The target was a CdiI immunity protein domain-containing protein from Pseudonocardiaceae.

Target sequence: MNDQITPHEQRTQALRDLVELRIPVRAATSALSRFNWDSEDELVPLTRGDAIRVLRGYLDQTLNTEDIQLWAESLEGRDDVGREPGFADQLTEFLFEVATPELAGPLTPELAQRWIATFSTGSTHK

Starting antibody Fv, with each chain numbered sequentially: VH: EVQLEQSGAELMKPGASVKISCKATGYDITGGYMEWIKQRPGHSLEWIGEILAKPGLIYYNEKVKGKVTFTADASSNTAYMQLSSLTSEDSAVYYCARRSLDYFYWGQGTTLTVSS VL: DIELTQSPATLSVTPGDSVSLSCRASQSVGHDVHWYQQKSHESPRLLIKYSDILESGIPSRFSGSGSGTDFTLSINSVETEDFGVYFCQQPFGLLVTFGGGTKLDIK

Here is the predicted structure of the unmutated complex.
């Protein structure tokens, strides 16, 4: 019969679409606007892989700078977006820098390369 | 529509060098990531590395350090991989691929056979 | 390095059967697994992006699922053109890795 998903599942999928860039940033932010902000739980983690994807998209011009900033702004203050364990401080700093170029300076190829290197070294499984 | 066309099969002697080409149609190869992948019979696909010619980023998998060199020629919209000091271990199909964020769209492959 | 383990190595089926192919990551990769099909004498072709997004032009009998470490490619009612090798990929960091592949053979 009809396989409708719950409102909680719909919110989680919409948030995942944004975090993981599964659809264009502006479409993802529009889809999320239908849901409440409140959550006692983290629904979707932000990972180093997600950050590296955005940084590579900046470097090869597949993502424009305005959409990258919107992506970071849309995630930065959300309680329902978690952080990859062991990397919460780095990911939070990354989001702030990308979301707030007037304070942190613009994203540059040099900065993007440094962040990619930073995020690439931390996959030791101890 | 983006298309990648690789140079033809190569039969080489040990110790020689070979240059495999990958011509792109439908995008500027100097502004996009080009990936290189090796496929030997009975082995996994092996990522060799990537080049983003503008602004000049090249990364080689540590396993192939010193074996390969990536270049790109903007005027012909062609990427190149040179393999040096060939051995029988270099016999494989080599692919170029365009990276779109995290996933690949592949060229047709170039078969390299190194035989004494 | 993140290892991807595909199972089974070979799967023999009759056209019309439904099948599932497994890809298991040595550590969590979120949804960052992509699937490719390689037919005999062809290059790999993208099937599934980010665990469960079907690539444009791919028949709807293909689907993907999973997150974290366990991923599945499913084919509902295998057709003769589906025989070949299937690879999973993870793009984490500066190092891309692939699974060893699952060969889908006719029984």
């Amino acid at each position: 019969m009809n396989d409708q998903i719950t409102p909680h599942e719909q919110r989680t999928q919409a948030l995942r679409d944004l975090v993981e860039l599964r659809i264009p940033v502006r479409a993802a932010t529009s889809a999320l606007s239908r849901f409440n902000w409140d959550s006692e739980d983290e629904l979707v983690p932000l990972t180093r892989g997600d950050a590296i994807r955005v940084l590579r998209g900046y470097l090869d011009q597949t993502l424009n700078t305005e959409d990258i900033q919107l992506w970071a702004e849309s995630l930065e203050g959300r309680d329902d977006v978690g952080r990859e364990p062991g990397f919460a401080d780095q990911l939070t700093e990354f989001l702030f820098e990308v979301a707030t170029p007037e304070l942190a300076g613009p994203l540059t190829p040099e900065l993007a390369q440094r962040w990619i290197a930073t995020f690439s070294t931390g996959s030791t499984h101890k | 529509e983006v298309q990648l066309e690789q140079s033809g099969a190569e039969l080489m002697k040990p110790g020689a060098s070979v240059k495999i080409s990958c011509k792109a149609t439908g995008y500027d190869i100097t502004g996009g990531y080009m990936e290189w992948i090796k496929q030997r019979p009975g082995h996994s696909l092996e990522w060799i590395g990537e080049i983003l010619a503008k602004p000049g980023l090249i990364y080689y998998n540590e396993k192939v350090k010193g074996k390969v060199t990536f270049t790109a020629d903007a005027s012909s919209n062609t990427a190149y991989m040179q393999l040096s000091s060939l051995t029988s271990e270099d016999s494989a199909v080599y692919y170029c691929a365009r990276r779109s964020l995290d996933y690949f769209y592949w060229g047709q492959g170039t078969t390299l056979t190194v035989s004494s | 390095d993140i290892e991807l383990t595909q199972s089974p190595a070979t799967l023999s089926v009759t056209p019309g059967d439904s099948v599932s192919l497994s890809c298991r990551a040595s550590q969590s990769v979120g949804h960052d697994v992509h699937w490719y099909q390689q037919k005999s004498h062809e290059s790999p072709r993208l099937l599934i992006k980010y665990s469960d997004i079907l690539e444009s032009g791919i028949p709807s009998r293909f689907s993907g699922s999973g997150s974290g470490t366990d991923f599945t490619l499913s084919i509902n009612s295998v057709e003769t053109e589906d025989f070949g090798v299937y690879f999973c990929q993870q793009p984490f960091g500066l190092l891309v890795t692939f699974g060893g592949g699952t060969k889908l053979d006719i029984k």

Every structure and binding outcome here was computed, not measured.

## Mutant 1: heavy 57 and 102

Heavy L57→P / heavy D102→E gave a far poorer predicted binder than the starting design, the first parent. Heavy L57 had rested against target L59 and Q113, while heavy D102 formed a salt bridge with target R53. The mutant could not be placed reliably. Proline may have distorted its loop, or the longer acid may have fitted badly.

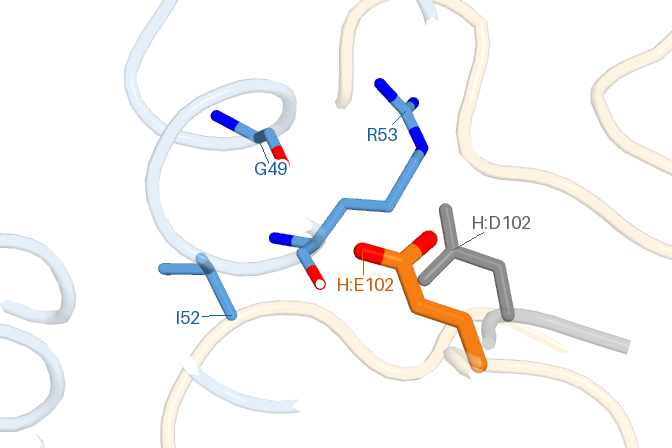
Heavy D102→E near target G49, I52 and R53, with the old side chain gray, the new one orange and target residues blue. The close-ups each come from a single predicted structure, whose polar contacts are dashed; a bond that most other predictions lack is treated as absent in the text.

## Mutant 2: heavy 102

Heavy D102→Q alone was far inferior by the score, and left no dependable model of the complex. Glutamine is longer than aspartate and uncharged, so it could not preserve the salt bridge to target R53. A short acid seemed to suit this position.

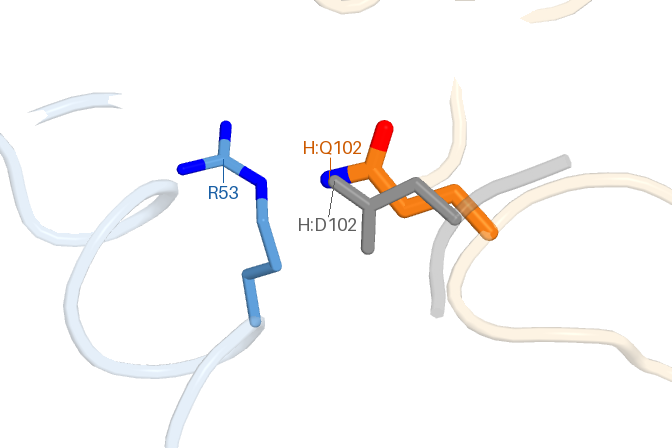
Heavy D102→Q beside target R53.

## Mutant 3: light 93

Light G93→M left predicted binding about the same, and was not kept. A backbone hydrogen bond with target R56 gave way to packing against target R48 and S120. Light L94 gained contact with target R56 but lost its backbone bond with S120, and heavy L101 slipped off target R53. Gains and losses apparently cancelled.

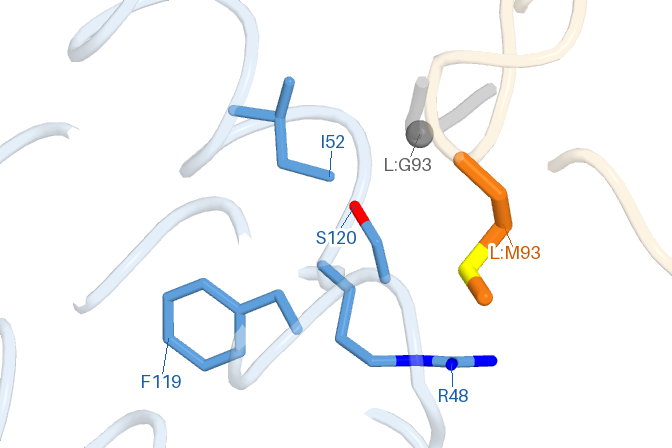
Light G93→M among target R48, I52, F119 and S120.

## Mutant 4: light 31 and 53

With light H31→K / light I53→D, the Fv became a poorer predicted binder. The histidine had packed against and hydrogen-bonded to target R16 and E20. Lysine instead brought positive charge close to target R16 and R22, a plausible source of repulsion. The aspartate also gave up isoleucine's contact with target R22, so either swap could have contributed.

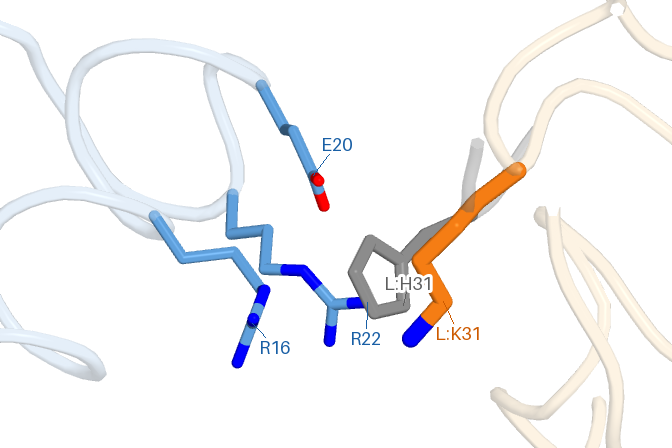
Light H31→K near target R16, E20 and R22.

## Mutant 5: light 31 and 52

Light H31→E / light D52→Q made a far poorer predicted binder, with no trustworthy binding geometry. Light D52 had formed salt bridges with target R16 and R22, which neutral glutamine cannot do. Glutamate at light 31 may also have been repelled by target E20, the histidine's former partner.

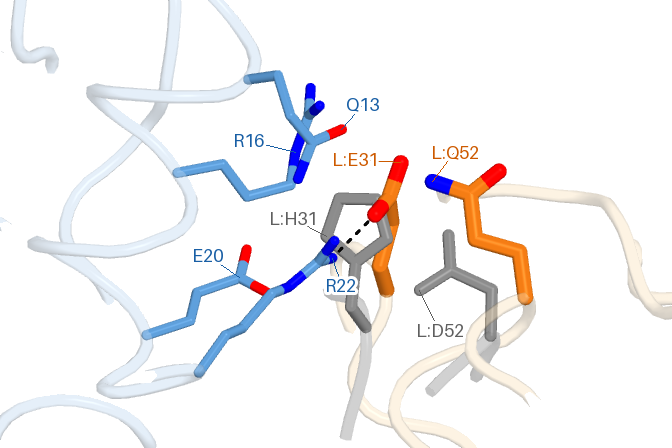
Light H31→E / light D52→Q with target Q13, R16, E20 and R22.

## Mutant 6: heavy 100 and light 53

Heavy S100→T / light I53→E was superior by the score and became the parent. The contacts did not explain why. Neither new residue touched the target consistently, light 53 lost its packing on target R22, and heavy R99 lost its packing on target R56. Longer-range attraction between the glutamate and target R22 was one possibility.

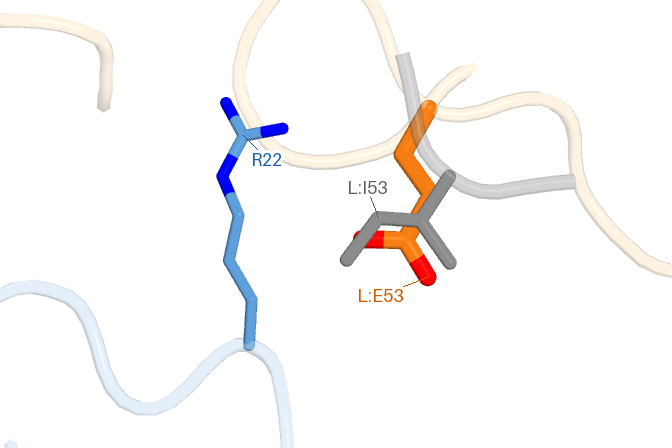
Light I53→E near target R22.

## Mutant 7: heavy 57

Heavy L57→Y produced a poorer predicted binder. Leucine had touched both target L59 and Q113, whereas tyrosine kept only Q113. Heavy R99 regained its packing on target R56, but this apparently did not repay the lost hydrophobic contact.

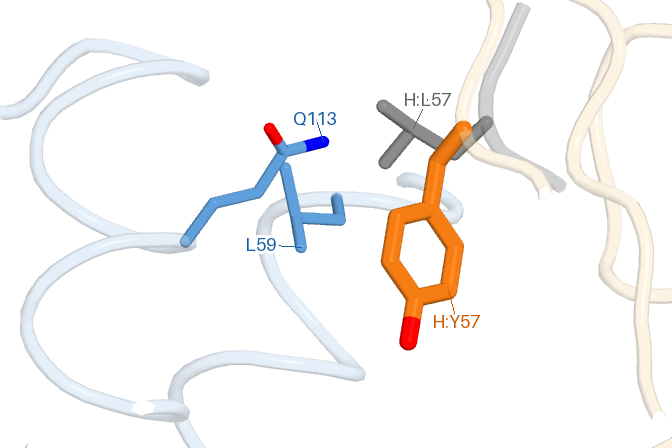
Heavy L57→Y beside target L59 and Q113.

## Mutant 8: heavy 31 and light 31

The pair heavy G31→N / light H31→F proved inferior by the score. Heavy 31 only grazed target D60, before and after. At light 31, phenylalanine preserved the packing against target R16 and E20 but could not hydrogen-bond to E20. That missing bond was the likelier cause, though the swaps were not tested separately.

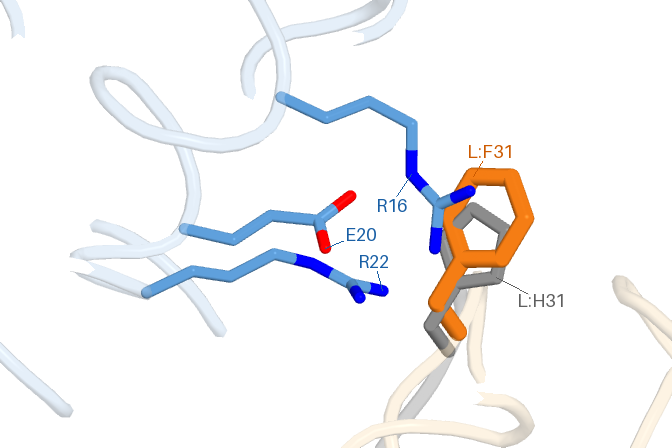
Light H31→F with target R16, E20 and R22.

## Mutant 9: light 32

A poorer predicted binder resulted from light D32→T. Aspartate had formed a salt bridge with target R53 while sitting close to the like-charged target D50. Threonine removed that repulsion but offered R53 only a hydrogen bond. The salt bridge was probably worth more than the repulsion cost.

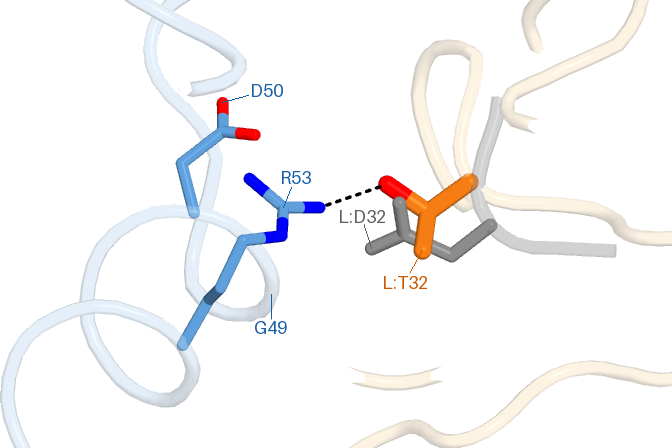
Light D32→T near target G49, D50 and R53.

## Mutant 10: heavy 55 and light 50

Heavy P55→F / light Y50→H gave a better predicted binder, and both swaps were carried forward. Proline had scarcely reached target L59, while phenylalanine lay against both L59 and P109, a nonpolar patch suited to an aromatic ring. Light 50 exchanged its contacts with target R53 and R22 for a backbone hydrogen bond with target R16.

Nearby, heavy L57 released target L59 and heavy L52 released target D60, while heavy R99 and light E53 settled against target R56 and R22, respectively. The added hydrophobic packing was a plausible benefit, but neither swap could be credited alone.

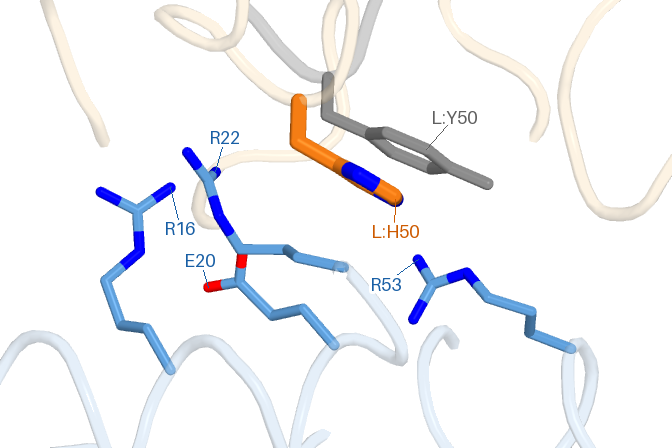
Light Y50→H among target R16, E20, R22 and R53.

## Mutant 11: heavy 52 and 55

By the score, heavy L52→V / heavy F55→I was inferior to the new parent. Valine hardly reached target L59, and isoleucine held L59 but lost target P109. The salt bridge from heavy E50 to target R56 also disappeared. The smaller side chains seemed to cover the patch less well.

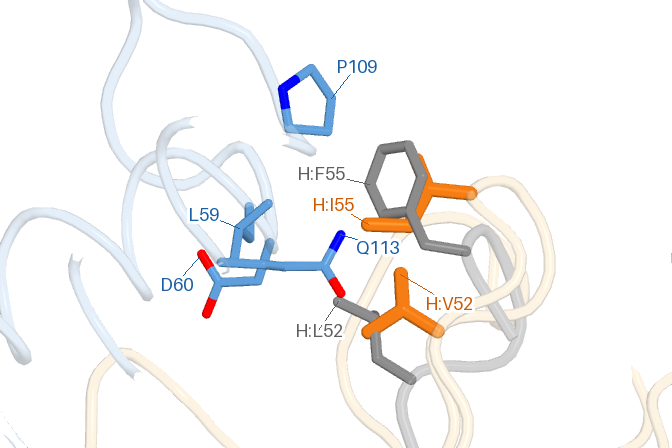
Heavy L52→V / heavy F55→I with target L59, D60, P109 and Q113.

## Mutant 12: heavy 52 and 54

Heavy L52→W / heavy K54→L yielded a far poorer predicted binder, whose position on the target was uncertain. In the parent, heavy L52 packed against target L59 and heavy K54 only brushed target Q61. Tryptophan may have been too bulky, although an effect of removing the lysine could not be excluded.

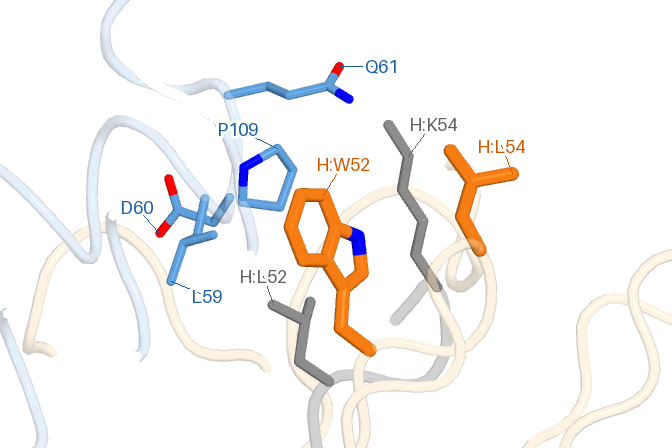
Heavy L52→W / heavy K54→L near target L59, D60, Q61 and P109.

## Mutant 13: heavy 101

Heavy L101→I was inferior by the score. Both isomers packed against target R53, but in the mutant heavy D102 no longer did, and light E53 lost contact with target R22. Isoleucine branches closer to the backbone, which may have shifted the CDR-H3 loop.

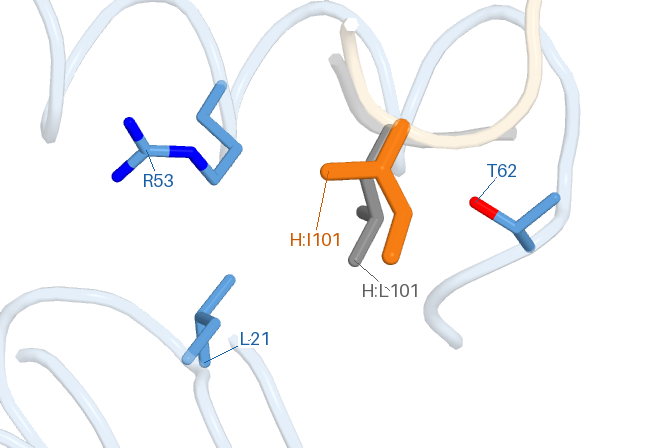
Heavy L101→I beside target L21, R53 and T62.

## Mutant 14: heavy 102 and light 94

After heavy D102→Y / light L94→S, the Fv was a poorer predicted binder. Tyrosine packed against target L21 and R53 and hydrogen-bonded to the L21 backbone, but sacrificed the salt bridge. Serine lost leucine's packing on target I116 and only skimmed target S120. The new contacts apparently could not offset these losses.

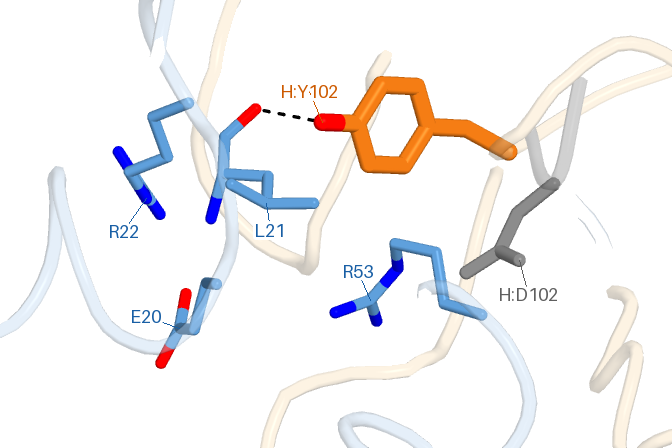
Heavy D102→Y with target E20, L21, R22 and R53.

## Mutant 15: heavy 31

Heavy G31→A was essentially level with the parent by the score, and was not retained. Both residues made only glancing contact with target D60, so the extra methyl group presumably had little to pack against.

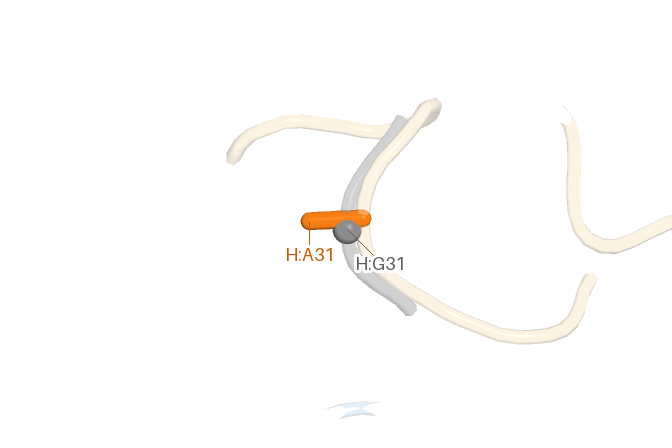
Heavy G31→A, with no target residue close enough to draw.

## Mutant 16: light 91

Light P91→V made a better predicted binder and became the parent. Neither residue made lasting contact with the target, so the effect was probably indirect, perhaps through the shape of CDR-L3. Heavy T100 and L101 now packed against target T62, and light F92 reached target T47. Light E53 lost contact with target R22, and light G93 lost its backbone bond with target R56.

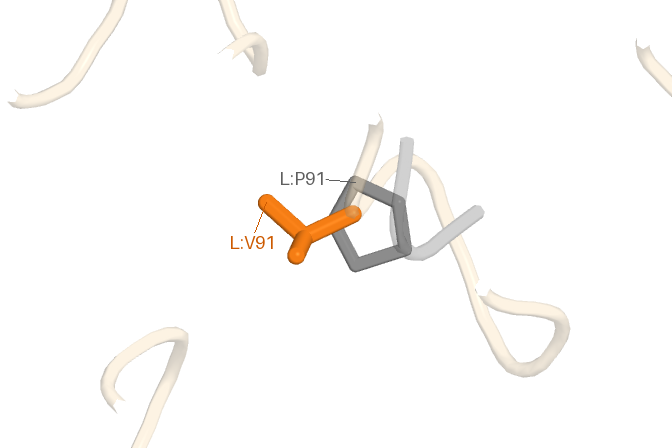
Light P91→V, with no target residue near enough to be shown.

## Mutant 17: heavy 33

Heavy Y33→L was far inferior by the score. Tyrosine had spanned target R56 and D60, but leucine reached only R56. Light H50 also moved its backbone bond from target R16 to R22. The long, flat ring was probably needed to cover both residues on this turn of helix.

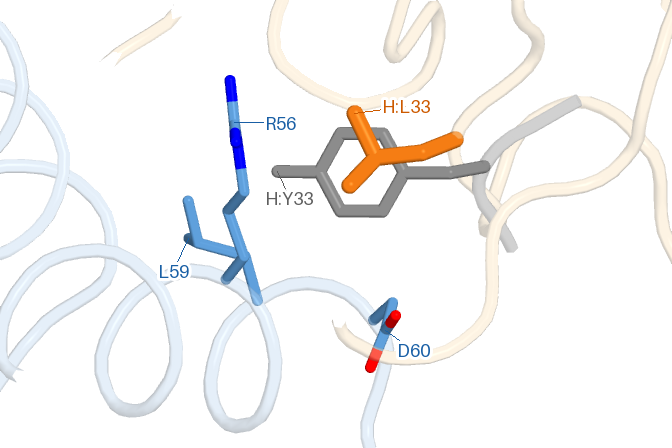
Heavy Y33→L beside target R56, L59 and D60.

## The resulting design

Mutant 16 was the best overall, a far better predicted binder than the start, with a confidently modelled interface. It carried heavy P55→F / heavy S100→T / light Y50→H / light I53→E / light P91→V.

Final sequence: VH: EVQLEQSGAELMKPGASVKISCKATGYDITGGYMEWIKQRPGHSLEWIGEILAKFGLIYYNEKVKGKVTFTADASSNTAYMQLSSLTSEDSAVYYCARRTLDYFYWGQGTTLTVSS VL: DIELTQSPATLSVTPGDSVSLSCRASQSVGHDVHWYQQKSHESPRLLIKHSDELESGIPSRFSGSGSGTDFTLSINSVETEDFGVYFCQQVFGLLVTFGGGTKLDIK

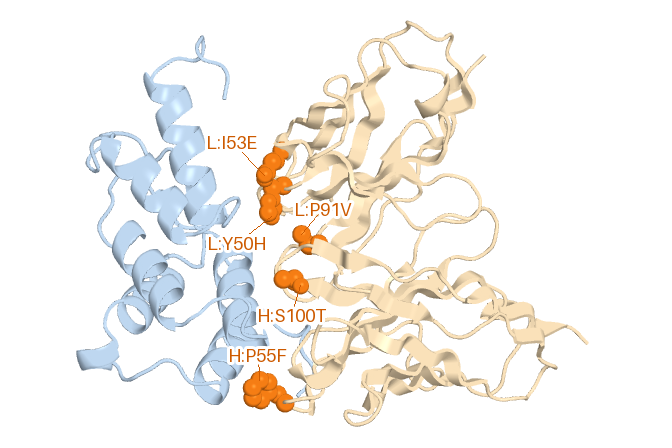
The final complex, with the target pale blue, the binder pale orange and side chains that differ from the start as orange spheres.

## What the predictions favored

The predictions favored acids facing the target's arginines: heavy D102 and light D32 at R53, heavy E35 and E50 at R56, and light D52 at R16 and R22. Light 31, which met both target R16 and E20, did best as histidine, able to pack and hydrogen-bond.

Elsewhere they favored well-fitted aromatic and hydrophobic side chains. Heavy Y33 covered target R56 and D60, heavy L52 and F55 covered the target's L59 and P109 patch, and heavy L57 met target Q113. Heavy L101 lay against target R53, T62 and L63, light F92 against target T47 to G49, and light L94 against target I116. Valine was preferred to proline at light 91, just outside the contact surface.

The changes to avoid were neutralizing the salt-bridging aspartates and replacing heavy Y33 or L101 with another hydrophobic shape, as with leucine and isoleucine here. Heavy L57 also did better than tyrosine. Charge at light 31, resizing heavy L52, and shrinking heavy F55 or light L94 looked unfavorable too, though that evidence came only from paired swaps.